Target, a response regulator transcription factor from Ktedonobacterales bacterium: MSYPASLTVLVADPDRAQQQIVAECLRSRYQVVAARSIAETVDVIARSRPQILLLELDMPDGDALPLVRKIREERSTQHMIIACVTRRSAIRDKVTGFQAGADDYIVKPINPETFLWRVVLLSRLRQLTY

Starting nanobody, numbered sequentially from its first residue: EVQLVESGGGLVQAGGSLRLFCAASGFTLSDAAMAWLRQAPGKRREWVALINRKGFTLYADSVKDRFTISRDNAKNTVSLQMNSLKPEDTAIYFCARFEGGADYLWGQGTQVTVSS

Here is the predicted structure of the unmutated complex.
Amino acid sequence: MSYPASLTVLVADPDRAQQQIVAECLRSRYQVVAARSIAETVDVIARSRPQILLLELDMPDGDALPLVRKIREERSTQHMIIACVTRRSAIRDKVTGFQAGADDYIVKPINPETFLWRVVLLSRLRQLTY
Amino acid sequence: EVQLVESGGGLVQAGGSLRLFCAASGFTLSDAAMAWLRQAPGKRREWVALINRKGFTLYADSVKDRFTISRDNAKNTVSLQMNSLKPEDTAIYFCARFEGGADYLWGQGTQVTVSS
């Protein structure tokens, strides 16, 4: 049985309501998998090999920003599209996120009417570069 | 039945090194994702280092390049090598097993004190 060319998006966020909102925004075009901690995110990346990671930086087990850097350091994951989706909104936080290797930085709350298209643009960027 | 027991904590001068050990009983350590977390006085508990089932490692920015997590499957232990210690590393260090979702099974902790 073949699977269509639908990309897999990992939503790494401890907030169940946020997980539901994001899944509702994306399910028409993407396979969505979930994680709710840094440890689970690492585990799901290894199992599901998602093309796009939507990452909350304030996780129950700590700051997830080091994971962005690690993903960029590993050959097997270095091309993954990463968007931080977080309440951290200071200019320094955004700069640090991009310097770690994030491709986008989205401050919560997300806009459900436009969120799909922002993710679609990220996925098109990946296709143009790889 | 499932237990994690930390050891190797103590007092050390800044710039020194210390190695923490975590002995697991009641499960096979290589089947689990394991972590070291720490809690400094007046601070929230934070992860320090993680190793997944396949040996992928991740470190907090504050300890990267100074700390090394490793697993010894023959001894069923995980360890944390801590080099170039700073007073800011003073904390209770906990070994933990990832339980799924956001949950950890914790050990009792071992105190690390770094004097200047």
């Amino acid at each position: 049985m073949s699977y269509p060319a639908s990309l897999t998006v990992l939503v790494a966020d401890p907030d169940r309501a946020q997980q539901q909102i994001v899944a509702e925004c994306l399910r028409s075009r993407y396979q969505v998998v979930a994680a709710r901690s840094i440890a689970e995110t690492v585990d799901v990346i290894a199992r599901s090999r998602p093309q796009i990671l939507l990452l909350e930086l304030d996780m129950p087990d700590g700051d997830a920003l080091p994971l962005v850097r690690k993903i960029r350091e590993e050959r097997s994951t270095q091309h993954m599209i990463i968007a931080c989706v977080t309440r951290r909104s200071a200019i320094r936080d955004k700069v640090t996120g991009f310097q770690a290797g994030a491709d986008d930085y989205i401050v919560k709350p997300i806009n459900p009417e436009t969120f799909l298209w922002r993710v679609v643009l990220l996925s098109r960027l990946r296709q143009l570069t790889y | 039945e499932v237990q994690l027991v930390e050891s190797g904590g103590g007092l050390v001068q800044a710039g020194g090194s210390l190695r923490l050990f975590c002995a697991a009983s009641g499960f096979t350590l290589s089947d689990a994702a394991m972590a070291w977390l720490r809690q400094a006085p007046g601070k929230r508990r934070e992860w320090v280092a993680l190793i997944n089932r396949k040996g992928f490692t991740l470190y907090a920015d504050s300890v990267k390049d100074r700390f090394t997590i490793s697993r010894d499957n023959a001894k069923n232990t995980v360890s944390l090598q801590m080099n170039s210690l700073k007073p800011e590393d003073t904390a209770i260090y906990f070994c933990a097993r990832f339980e799924g979702g956001a949950d950890y099974l914790w050990g009792q902790g071992t105190q690390v004190t770094v004097s200047s």

The structures, contacts and binding effects discussed here are all computed predictions, not laboratory findings.

### Variant 1: L50V

The mutation L50V, in CDR2, gave a predicted loss, so the starting design remained the incumbent. The binder's L50 had rested on A39 and V42, two small hydrophobic residues on a target helix. V50 had no confidently modelled placement there. Valine is just as greasy but smaller, so a likely reason is that it filled the space against the helix less well.

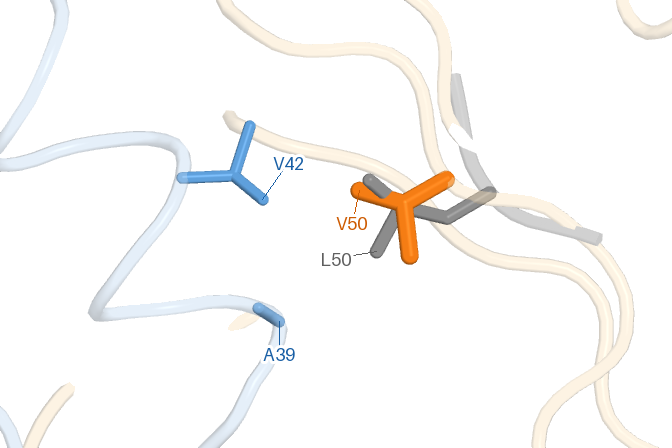
Close-up of L50V, with the old side chain in gray, the new one in orange and target residues A39 and V42 in blue. Throughout, dashed lines are the polar contacts of just the one model drawn; the text follows the consensus of the predictions, so the two can differ.

### Variant 2: F56V

F56V, also in CDR2, was another predicted loss and was not kept. In the incumbent, F56 lay across the target's V42 and the long side chain of K70, which sit on two different helices. The model could not place V56 with confidence. Valine has no aromatic ring and much less surface, which probably left it short of one or both residues.

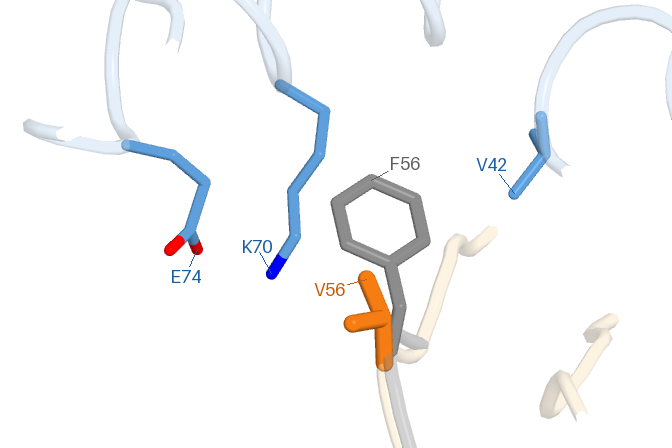
Close-up of F56V, laid onto the earlier design's pose, with target residues V42, K70 and E74.

### Variant 3: G101P

With G101P, in CDR3, the model again returned a predicted loss, and the incumbent stood. G101 had used its backbone to hydrogen-bond with S37, in a target loop. No reliable position emerged for P101. Glycine has no side chain, so the added bulk of proline may not have been tolerated so close to the target.

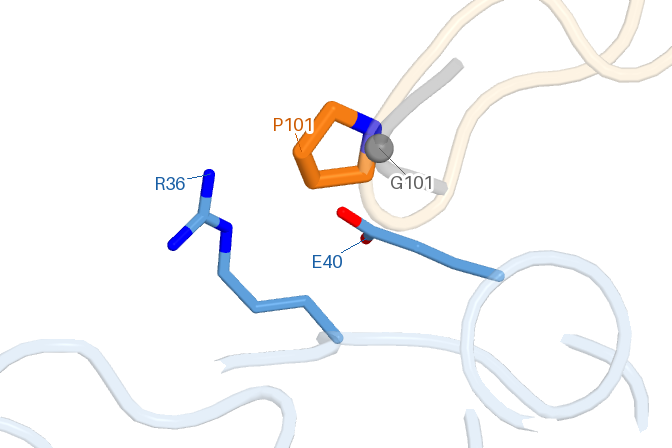
Close-up of G101P, with target residues R36 and E40.

### Variant 4: T57V and G101R

This variant paired T57V in CDR2 with G101R in CDR3. Together they produced a predicted loss, and neither was carried forward. Both original residues had made backbone hydrogen bonds, T57 to the target's K70 and G101 to S37. Neither replacement was placed confidently. Arginine is far bulkier than glycine and brings a positive charge close to the target's R36, which may have hurt, but the pair cannot be separated from this result.

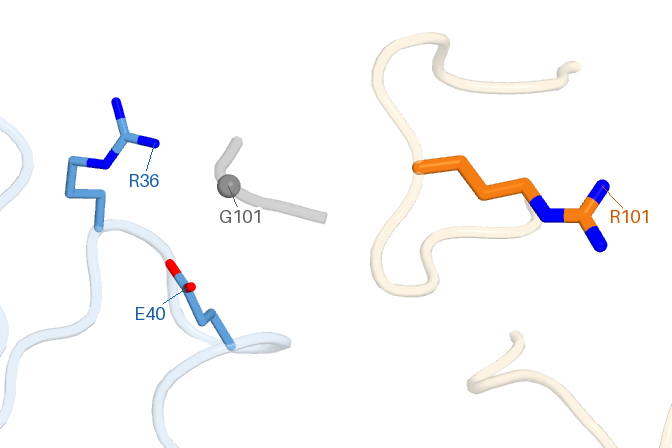
Close-up of G101R, laid onto the earlier design's pose, with target residues R36 and E40.

### Variant 5: Y104N

Y104N, at the end of CDR3, was a large predicted loss. The incumbent's Y104 did two jobs: it packed against the target's A39 and D61, and it hydrogen-bonded to D61. N104 had no dependable modelled position. Asparagine is polar too, but it is small and has no ring, so the lost aromatic surface is a reasonable suspect.

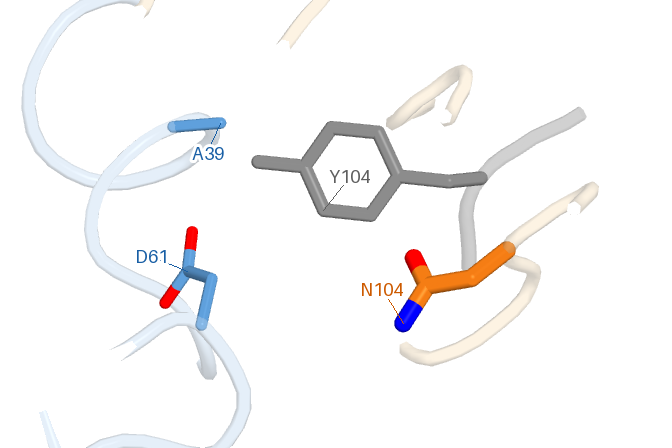
Close-up of Y104N, with target residues A39 and D61.

### Variant 6: F98H and Y104R

Here two CDR3 mutations were made at once, F98H and Y104R, and the result was a large predicted loss. F98 had covered A39 and E40 on the target helix, while Y104 had its packing and hydrogen bond at D61. The model was unsure of both new side chains. Arginine's positive charge might have been expected to suit the negative D61, but any such attraction did not rescue the pair. Which mutation did the damage could not be told from this variant alone.

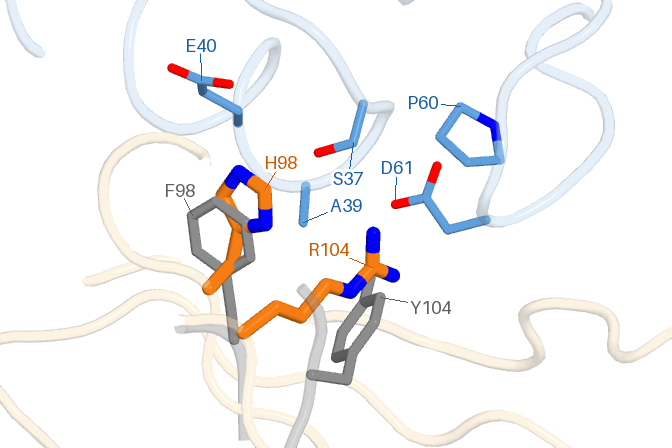
Close-up of F98H and Y104R, with target residues S37, A39, E40, P60 and D61.

### Variant 7: F98H

F98H was then made alone on the starting design, and it brought a large predicted gain. It became the new incumbent. H98 kept the packing against A39 and E40 and added a hydrogen bond to S37. Histidine is aromatic like phenylalanine but also polar, which plausibly suits a spot where a hydrophobic helix face meets a polar loop. The gain came even though W47 lost its backbone hydrogen bond with D61, L50 lost V42, and the binder's own D61 lost P66. It also points to Y104R as the source of the previous variant's loss.

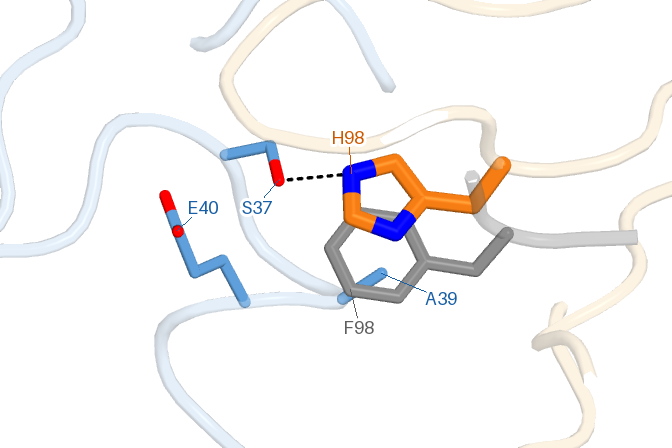
Close-up of F98H, with target residues S37, A39 and E40.

### Variant 8: A102N

A102N, in CDR3, gave a large predicted loss, leaving the F98H design in place. A102 had sat snugly against the target's R36 and P60. N102 could not be positioned with confidence. Asparagine is larger and more polar than alanine, so it may have been a poor fit beside the proline.

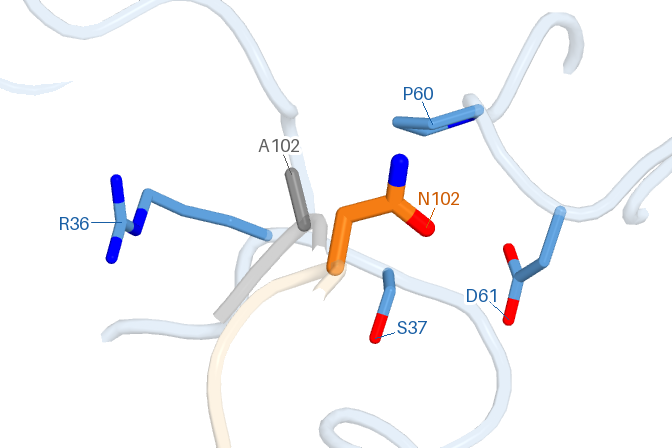
Close-up of A102N, with target residues R36, S37, P60 and D61.

### Variant 9: H98S

Replacing the newly introduced histidine by H98S caused a large predicted loss, so H98 stayed. Serine kept only slight contact with S37, A39 and E40, where histidine had packed and hydrogen-bonded. Elsewhere, L50 regained V42, Y104 regained A39, and G101 made a backbone hydrogen bond to E40, while L58 lost P66. Those gains evidently did not compensate. Serine is polar but small, which suggests that polarity without a ring is not enough here.

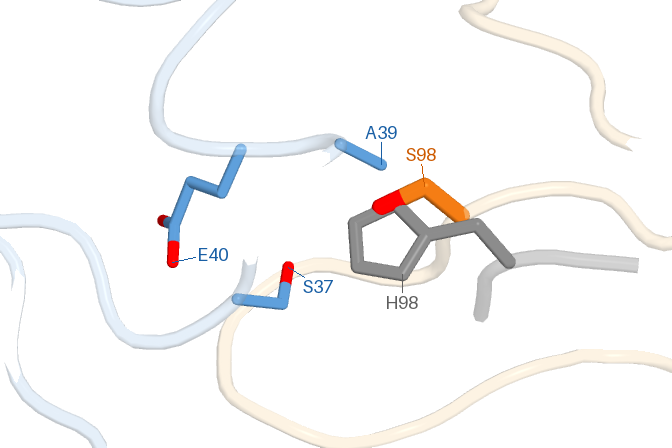
Close-up of H98S, with target residues S37, A39 and E40.

### Variant 10: N52T

The CDR2 mutation N52T led to a predicted loss and was dropped. N52 had only grazed the target's V42 and D43, whereas T52 packed properly against V42. On contacts alone this looks like an improvement, so they do not explain the result.

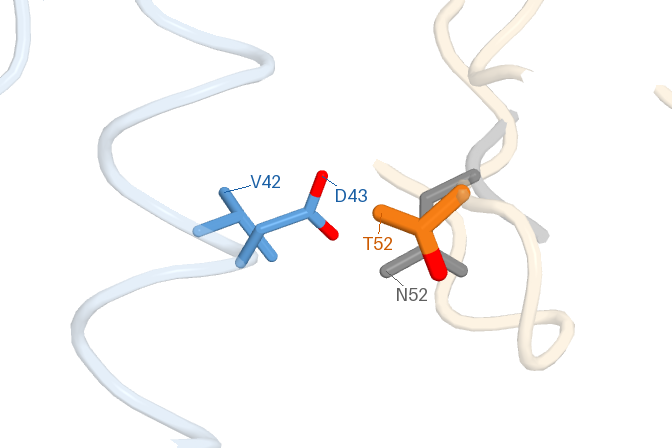
Close-up of N52T, with target residues V42 and D43.

### Variant 11: A33L

A33L, in CDR1, was a predicted gain, and the incumbent now carried both F98H and A33L. A33 had made only slight contact with A39, but L33 reached both A39 and V42. A larger hydrophobic side chain probably covered this greasy stretch of helix better. Around it, R44 gained a hydrogen bond to the backbone of M59, E46 packed against G62, and W47 recovered its backbone hydrogen bond with D61. In exchange, L50 lost A39, L58 lost P66, and H98 lost its hydrogen bond to S37.

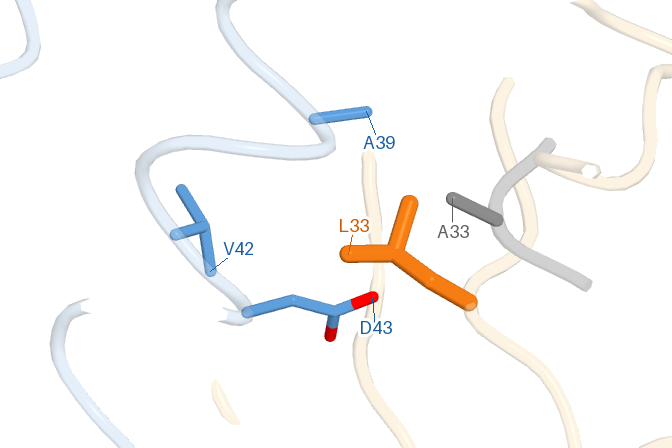
Close-up of A33L, with target residues A39, V42 and D43.

### Variant 12: T28A

For T28A, in CDR1, the model saw essentially no change, and the mutation was not adopted. Neither T28 nor A28 had a steady contact with the target. That distance is the simplest explanation for the flat result.

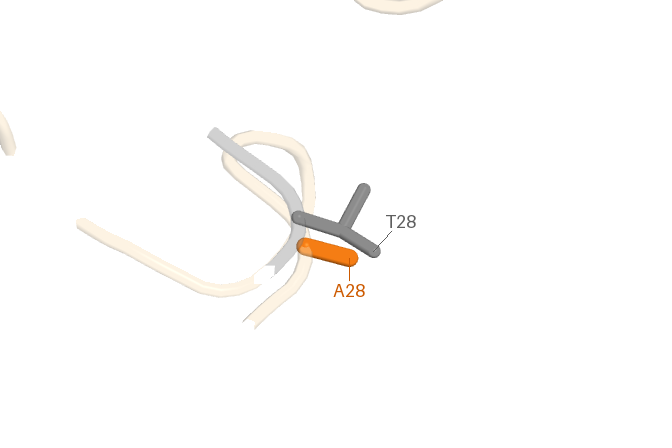
Close-up of T28A, where no target residue is near enough to be drawn.

### Variant 13: N52I and Y59M

N52I and Y59M, both in CDR2, were combined, and the outcome was a large predicted loss. I52 packed against V42, which N52 had only brushed, while residue 59 stayed at the fringe of P66 either way. L50 gained I38 and A39, and H98 regained its bond to S37. Against that, L33 lost V42, R44 lost its hydrogen bond to M59, and E46 lost G62. The contacts do not clearly account for so large a drop, nor do they show which mutation was responsible.

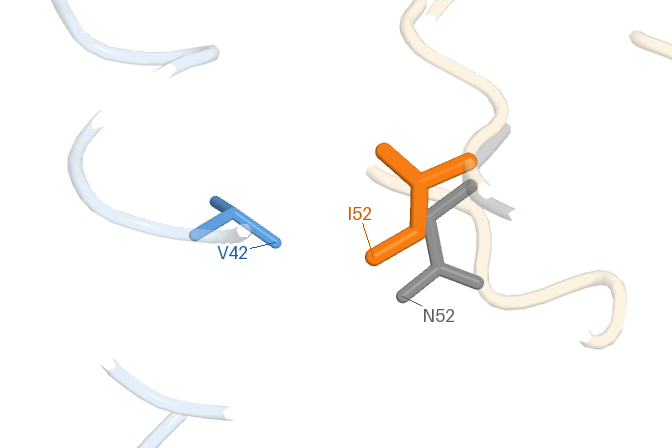
Close-up of N52I, with target residue V42.

### Variant 14: H98N

H98N returned to CDR3 and was a large predicted loss, so histidine was retained. H98 had been packing against A39 and E40, while N98 kept only A39. L33 also exchanged V42 for D43, L50 gained A39, and the R44 and E46 contacts with M59 and G62 disappeared. Asparagine is polar but not aromatic, so the missing ring again seems the likeliest cause.

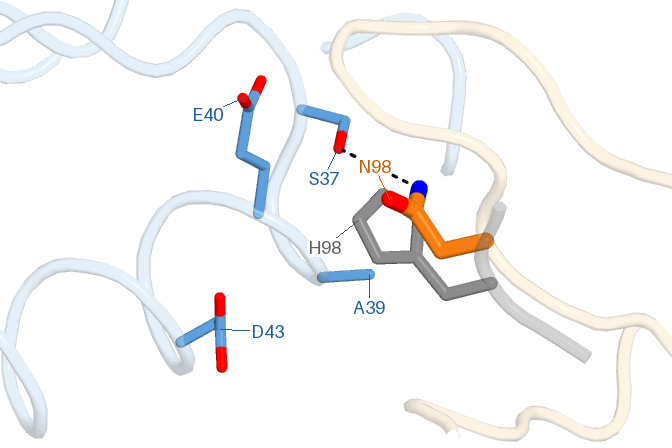
Close-up of H98N, with target residues S37, A39, E40 and D43.

### Variant 15: L29V

L29V, in CDR1, made no predicted difference and was left out. As at position 28, neither the old nor the new side chain had a steady contact with the target, so a small trim in size had little to disturb.

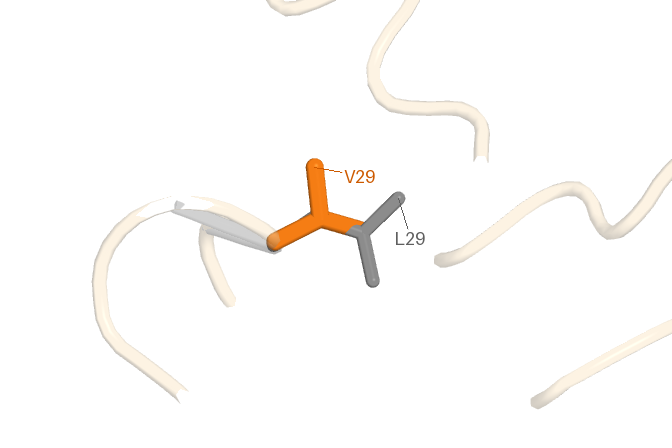
Close-up of L29V, where no target residue is near enough to be drawn.

### Variant 16: L50A and T57P

The CDR2 pair L50A and T57P resulted in a large predicted loss, and both were rejected. L50 had packed against V42, and T57 had made its backbone hydrogen bond to K70. The model placed neither replacement confidently. Alanine offers much less hydrophobic surface than leucine, which may be part of the reason, but T57P could have contributed as much or more.

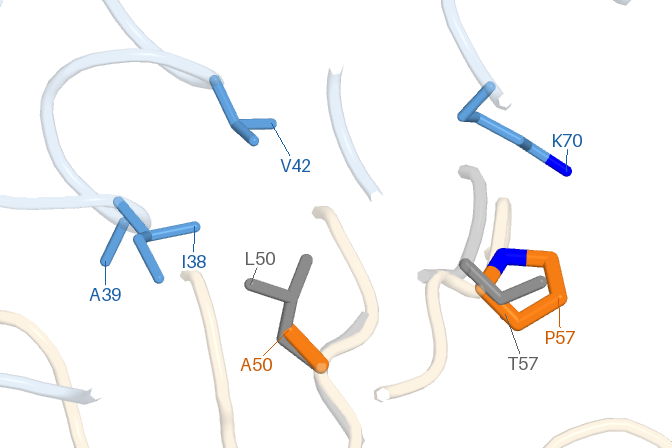
Close-up of L50A and T57P, laid onto the earlier design's pose, with target residues I38, A39, V42 and K70.

### Variant 17: L33W and K54E

L33W in CDR1 was made together with K54E in CDR2. The pair gave a predicted gain, and both were carried into the incumbent. W33 kept A39 and V42, added packing against D43, and hydrogen-bonded to D43 and to the backbone of A39. Tryptophan is large, aromatic and able to hydrogen-bond, which fits a helix face that runs from greasy to acidic. Neither K54 nor E54 had a steady target contact, though its share of the gain was not tested separately. H98 also regained its bond to S37, while the R44 and E46 contacts were lost.

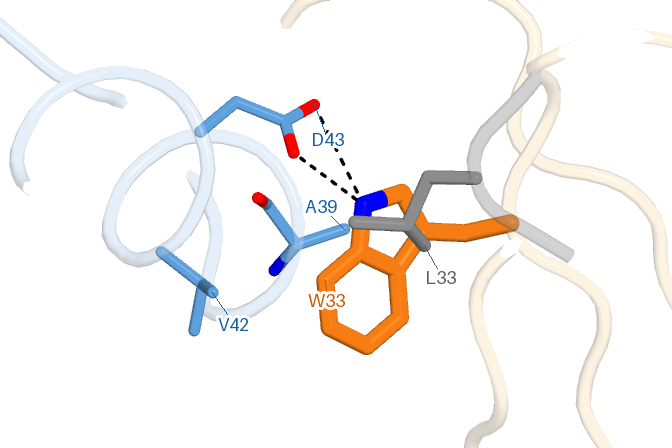
Close-up of L33W, with target residues A39, V42 and D43.

### The final design

The last incumbent is the best of the series. It differs from the start by A33W, K54E and F98H, and shows a large predicted gain over it, with a confidently modelled interface.

Final nanobody: EVQLVESGGGLVQAGGSLRLFCAASGFTLSDAWMAWLRQAPGKRREWVALINREGFTLYADSVKDRFTISRDNAKNTVSLQMNSLKPEDTAIYFCARHEGGADYLWGQGTQVTVSS

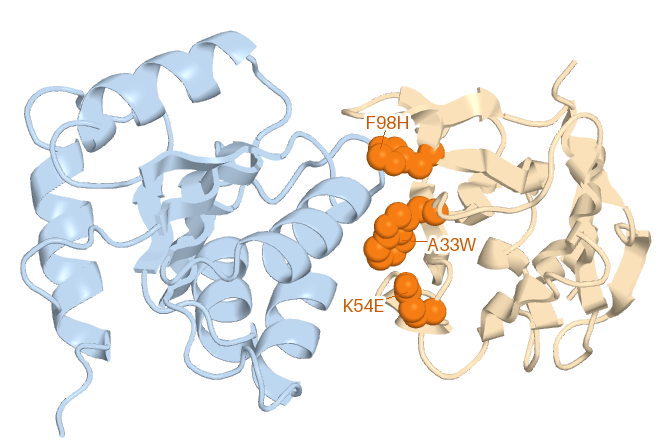
The whole final complex, with the target in pale blue, the binder in pale orange and the side chains that differ from the start as orange spheres.

### What this target wants from a binder

The predictions favor a broad side chain at position 33, facing A39, V42 and D43 on the target helix. Leucine improved on alanine by itself; tryptophan went further, though only alongside K54E. At position 98, they favor a side chain that is both aromatic and polar: histidine beat phenylalanine, serine and asparagine, even in a design where its bond to S37 was absent.

Positions 50 and 56 appear to need full-sized hydrophobic groups, leucine and phenylalanine, and shortening either is best avoided. Y104 is worth keeping for its ring and its hydrogen bond to D61, since neither asparagine nor arginine replaced it. Next to the loop residues S37 and P60, small is safer: glycine at 101 and alanine at 102.

Some points stay open. T57 was changed only in pairs, so its backbone bond to K70 is a reason for caution rather than a proven need. N52 looks best left alone, although its contacts do not say why. Positions 28 and 29, away from the target, offered nothing in the two mutations tried. More contact was not always better, so a new one is best judged by what the rest of the interface gives up for it.